# Designing an antibody Fv against a MoaD/ThiS family protein

The target is a MoaD/ThiS family protein from Nitrosopumilus sp.

Target sequence: MSSQIHITALYFASAKDATGRRKESIKLPEGTTIRELLLKITSIHPRITNILNTMQISVNYKVVVVDTILKEADEVALLPPVSGG

Starting Fv, numbered sequentially along each chain: VH: QVQLVQSGAEVKKPGASVKVSCRASGYTFDKDIFSWVRQAPGQGLEWMGWIIARYDAEDYSQKLQGRVTMTTDTSTNTVYMELRTLQSDDTAVYYCARTNLSDLPFPGYVSETVWGQGTTVTVSS VL: DVVMTQSPLSLPVTLGQPASISCRSSQSLLDQYGNNLLNWFQQGPGQSPRRLIYKVSNRDSGVPDRFSGSGSGTDFTLKISRVEAEDVGVYYCMQSLYVRSTFGGGTKVEIK

Every structure and binding outcome here is a computational prediction, not a measurement.

## Design 1: VH F106A and VL V99I

VH F106 rests against the target's R35 and L38, and VL V99 against its T42. Do alanine and isoleucine, respectively, tend to improve or spoil binding?

Prediction: They tend to spoil it, so the starting Fv remains the template, the design on which changes are made. No reliable pose emerges. Losing the aromatic ring may cost hydrophobic contact, but the larger isoleucine could also be responsible.

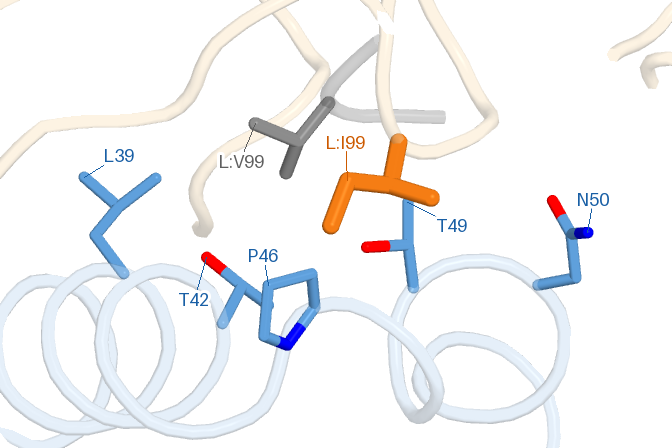
VL V99I is overlaid on the earlier pose by target L39, T42, P46, T49 and N50, with the old side chain gray, the new one orange and target residues blue. Dashes in these pictures mark polar contacts in a single prediction; only those that persist from model to model count as bonds in the text.

## Design 2: VH L101D

VH L101, in CDR-H3, only grazes target R35, E36 and L39. Does aspartate here leave binding better or worse than the template's?

Prediction: Far worse, and the leucine stays. The pose is uncertain, but a carboxylate would plausibly be ill suited to sit beside the target's acidic E36 and nonpolar L39.

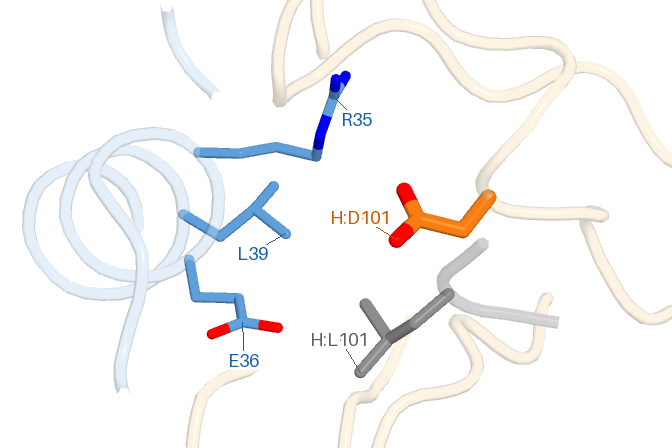
VH L101D is shown with target R35, E36 and L39.

## Design 3: VH Y55H

VH Y55, in CDR-H2, lies against target P29, T32 and E36, with a hydrogen bond to E36 and a backbone hydrogen bond to K40. Is the histidine variant a weaker or stronger partner?

Prediction: Apparently neither, and the template stands. Histidine, also a polar ring, reproduces these contacts, which probably explains the tie. VH R54 gains a salt bridge to target E36 and VH L101 settles against it, without evident benefit.

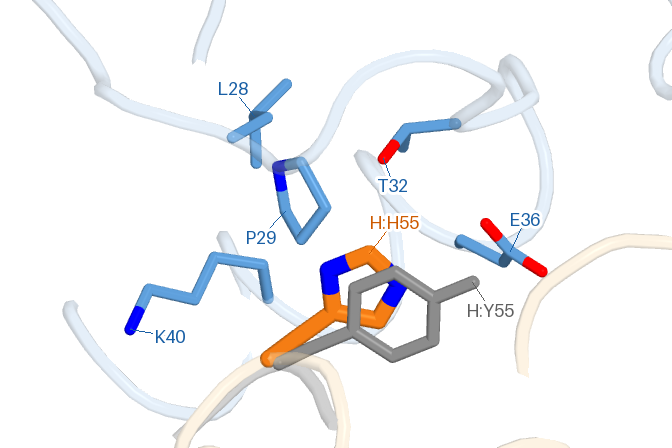
VH Y55H appears among target L28, P29, T32, E36 and K40.

## Design 4: VH D56Y and VH D59F

VH D56 makes a backbone hydrogen bond to target K40, while VH D59 brushes target P46 and T49. Would two aromatic replacements be worth keeping?

Prediction: No, modelled binding declines sharply. The Fv cannot be placed with confidence. Trading two small acids for bulky rings may crowd the interface or disturb CDR-H2.

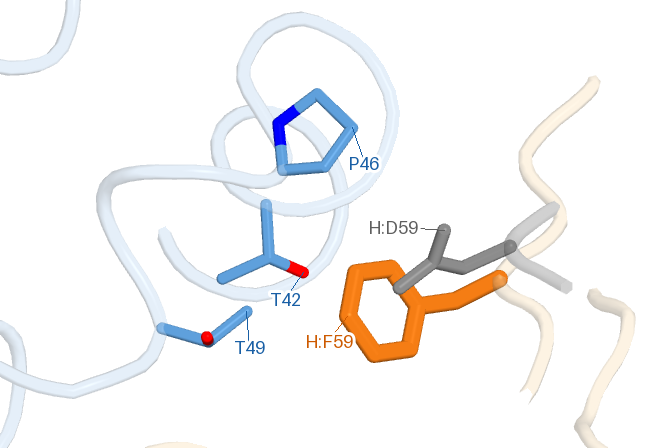
VH D59F is drawn beside target T42, P46 and T49.

## Design 5: VL R100S

VL R100, in CDR-L3, has only slight contact with target P46 and T49. Which tag fits the serine variant: better, worse or tie?

Prediction: Worse, so arginine is retained. There is no dependable pose to explain why, though the long side chain might help support its loop.

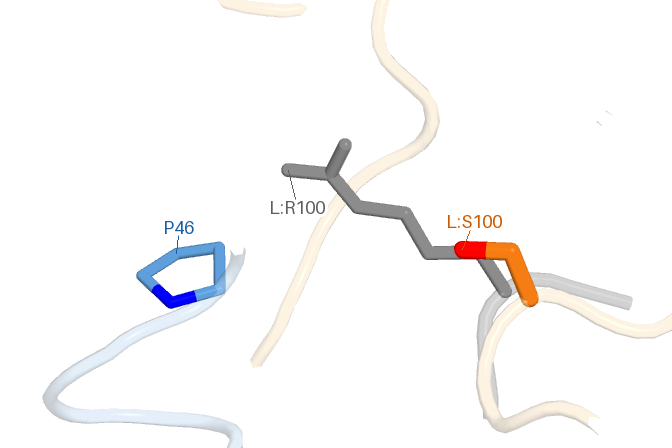
VL R100S is shown near target P46.

## Design 6: VH W50R and VH L101I

VH W50 skims target L39, T42 and S43, and VH L101 just reaches target R35, E36 and L39. Do arginine and isoleucine in their places tend to help or harm binding?

Prediction: They harm it greatly and are dropped. The pose is unresolved. A charge beside target L39 could be costly, as could a beta-branched residue in CDR-H3, and the pair cannot separate these effects.

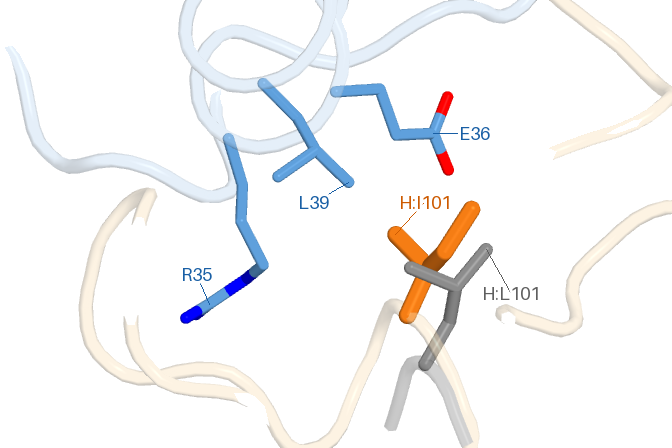
VH L101I appears with target R35, E36 and L39.

## Design 7: VL Y98Q

VL Y98, in CDR-L3, leans on target N50. Does glutamine leave the Fv binding better or worse?

Prediction: Better, and this becomes the template. VL Q98 touches both T49 and N50 of the target and hydrogen-bonds to N50, while VH F106 gains contact with target N53. A flexible amide that can donate and accept hydrogen bonds likely suits this polar patch better than a large ring.

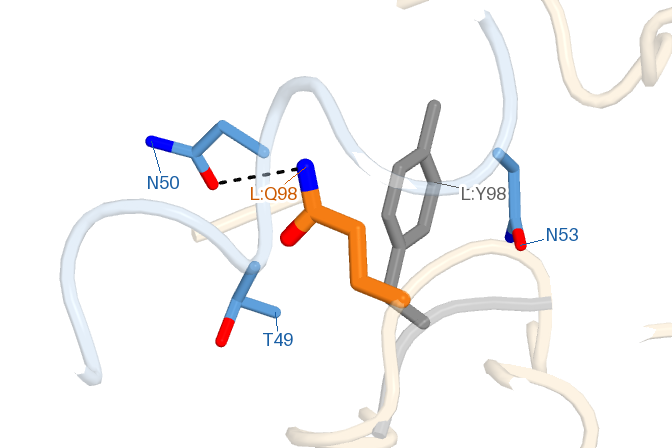
VL Y98Q is drawn with target T49, N50 and N53.

## Design 8: VH W50Q and VL L97Y

In the new template, VH W50 sits against target L39, and VL L97 contacts target N53 and forms a backbone hydrogen bond to it. Do glutamine and tyrosine, respectively, make a weaker or stronger partner?

Prediction: Much weaker, it appears, and neither is kept. No trustworthy pose results. Both designs that remove VH W50 fare badly, hinting that its ring matters, but each carries a second change.

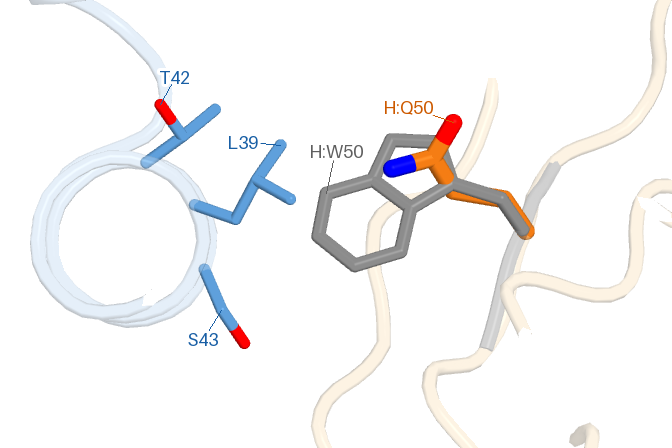
VH W50Q is overlaid on the earlier pose beside target L39, T42 and S43.

## Design 9: VL R100K

VL R100 still hardly reaches target P46 and T49. Would lysine, which preserves the charge, be worth adopting?

Prediction: No, binding is expected to decline. The lysine finds no lasting target contact, and VL Q98 loses its packing against target N50. Since serine and lysine both fall short, arginine's shape or hydrogen bonding may matter beyond its charge.

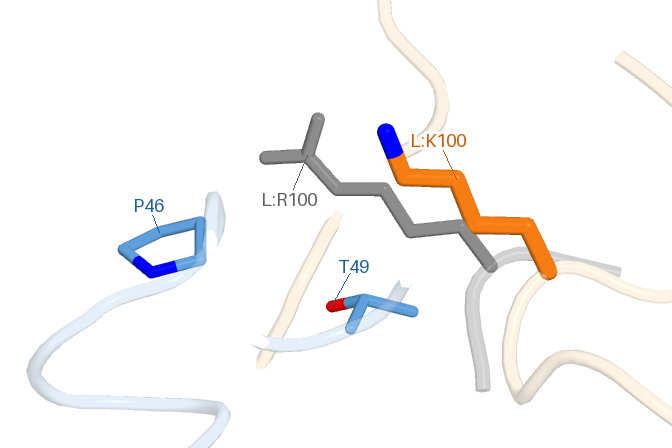
VL R100K is shown with target P46 and T49.

## Design 10: VH K31R and VH E58R

VH K31, in CDR-H1, has no consistent target contact, and VH E58 makes a backbone hydrogen bond to target S43. With arginine at both, is the verdict better, worse or tie?

Prediction: Better, and both changes enter the template. VH R31 likewise holds no steady contact, and VH R58 keeps the backbone bond. VH F106 shifts from target N53 to R35 and L52. A more positive Fv may suit nearby acidic target residues, but the contacts single out neither change.

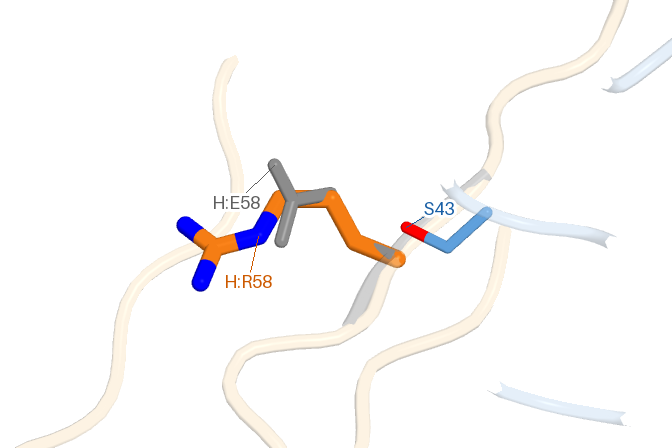
VH E58R appears beside target S43.

## Design 11: VH D59A and VH L104F

VH D59 lightly touches target P46 and T49, and VH L104, in CDR-H3, has a backbone hydrogen bond to target R35. Do alanine and phenylalanine, respectively, improve or spoil binding?

Prediction: They spoil it badly, and the template stands. VH A59 makes no stable contact. VH F104 keeps the bond and presses against target R35 and L39, and VL Y33 reaches target V66. These added contacts do not explain the loss.

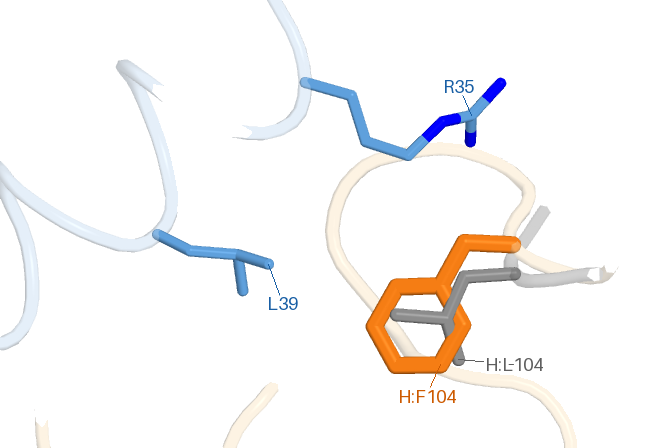
VH L104F is drawn with target R35 and L39.

## Design 12: VH Y55P and VH R58Y

VH Y55 covers target P29, T32 and E36, hydrogen-bonding to E36 and, through the backbone, to K40. VH R58 holds the backbone bond to target S43. Is binding better or worse with proline and tyrosine in their places?

Prediction: Better, and both are carried forward. VH P55 nestles against target L28, P29 and E36, and both backbone bonds survive. The hydrogen bond to E36 goes, as does packing of VH F106, VL Q98 and VL V99 against target R35, N50 and T42, respectively. Proline's compact nonpolar ring may fit this patch, and stiffen CDR-H2, enough to outweigh those losses.

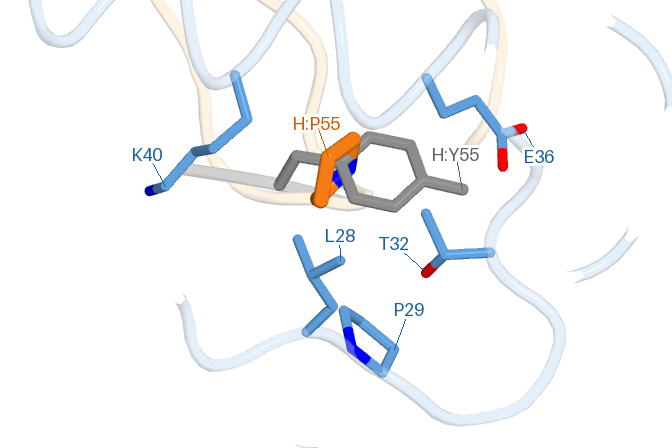
VH Y55P is shown among target L28, P29, T32, E36 and K40.

## Design 13: VH P55H and VH T113S

VH P55 contacts target L28, P29 and E36 and has the backbone bond to K40, while VH T113, in CDR-H3, makes no regular contact. Do histidine and serine, respectively, give a weaker or stronger partner?

Prediction: Weaker, it appears, so the template is unchanged. VH H55 adds a hydrogen bond to target T32 but no longer reaches L28. That lost nonpolar contact is a plausible cause, although the serine cannot be excluded.

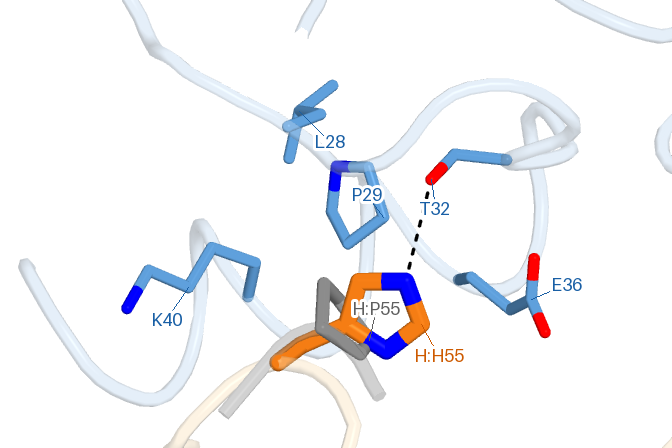
VH P55H appears with target L28, P29, T32, E36 and K40.

## Design 14: VH Y58R

VH Y58 meets target S43 through a backbone hydrogen bond. Would a return to arginine be worth keeping?

Prediction: Not especially; computed binding barely changes, and tyrosine stays. The bond persists, VH W50 gains contact with target T42, and VH P55 loses its bond to target K40. The tie suggests that proline supplies most of the gain in design 12.

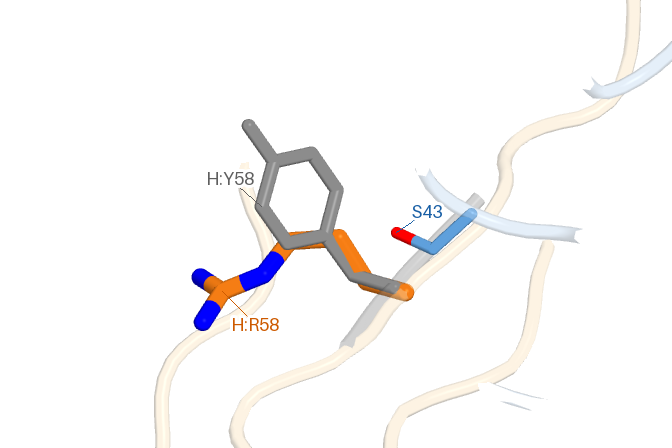
VH Y58R is drawn next to target S43.

## Design 15: VH I52K and VH P55H

VH I52, in CDR-H2, grazes target L39, and VH P55 lies against target L28, P29 and E36 with its backbone bond to K40. How should lysine and histidine in their places be tagged: better, worse or tie?

Prediction: Far worse, and both are discarded. VH K52 touches target E36 and L39 and forms a salt bridge with E36. VH H55 again gains a bond to target T32 and loses L28, and VL V99 loses target L39. Partly burying a charge beside that leucine may cost more than the salt bridge returns, though lysine is not tested alone.

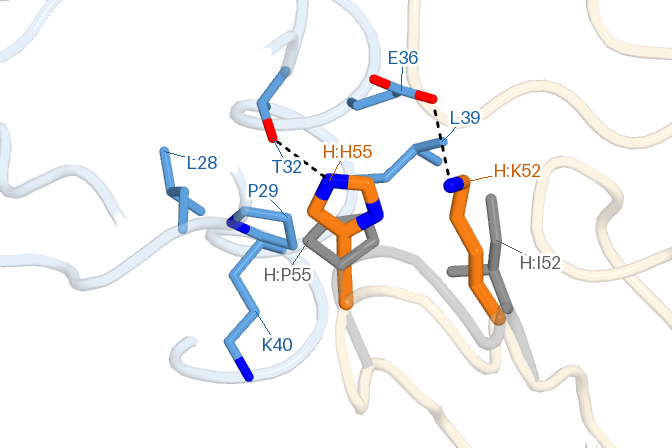
VH P55H and VH I52K are shown with target L28, P29, T32, E36, L39 and K40.

## Design 16: VH A57V and VH L104W

VH A57 abuts target K40, and VH L104 makes its backbone hydrogen bond to target R35. Does enlarging both, to valine and tryptophan, tend to improve or spoil binding?

Prediction: It spoils it severely, and neither change is kept. VH V57 still touches target K40, while VH W104 lies against target R35 and L38 but loses the backbone bond. VH R31 gains packing against target E36, yet VH R54 lets go of target P29 and E30, and VH P55 loses its bond to K40. The extra bulk may push the loops out of position.

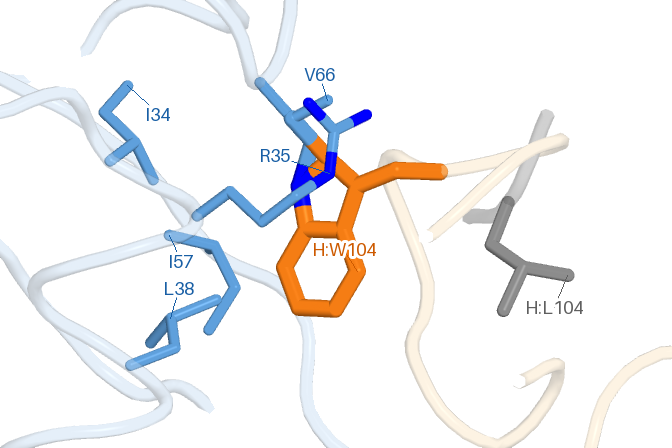
VH L104W, with the old binder overlaid on the new pose, appears beside target I34, R35, L38, I57 and V66.

## What this target wants from a binder

The best overall is design 12, predicted to bind far better than the start, with a confidently modelled interface. It carries VH K31R, VH Y55P, VH E58Y and VL Y98Q.

Final Fv: VH: QVQLVQSGAEVKKPGASVKVSCRASGYTFDRDIFSWVRQAPGQGLEWMGWIIARPDAYDYSQKLQGRVTMTTDTSTNTVYMELRTLQSDDTAVYYCARTNLSDLPFPGYVSETVWGQGTTVTVSS VL: DVVMTQSPLSLPVTLGQPASISCRSSQSLLDQYGNNLLNWFQQGPGQSPRRLIYKVSNRDSGVPDRFSGSGSGTDFTLKISRVEAEDVGVYYCMQSLQVRSTFGGGTKVEIK

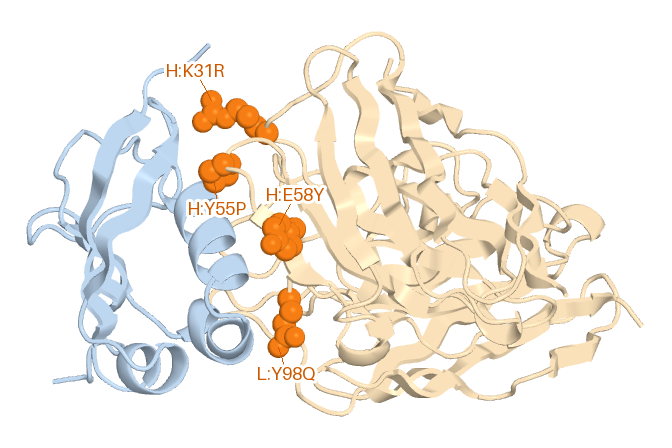
The whole final complex shows the target in pale blue and the binder in pale orange, with side chains that differ from the start as orange spheres.

The predictions favor nonpolar side chains over the target's helical face. VH I33, VH W50 and VL V99 surround target L39, VH L101 rests on target R35, and the ring of VH F106 covers target L38, L52 and V66.

In CDR-H2 they favor proline at VH 55, against target L28 and P29, in a loop that makes backbone hydrogen bonds to target K40 and S43. VH 58 accepts tyrosine or arginine about equally. Polar groups complete the modelled interface: VL Q98 bonds to target N50, VL Q32 and VH R54 to the backbones of target N53 and E30, and VH R31 now forms a salt bridge with target E36.

The predictions argue against an acid at VH 101 and against replacing VL R100. Less certainly, because the changes come in pairs, they disfavor polar or charged residues at VH 50 and 52, removing VH D59 or VH F106, and adding bulk at VH 56, 57 or 104. A residue with little target contact can still matter, and extra contacts need not improve predicted binding.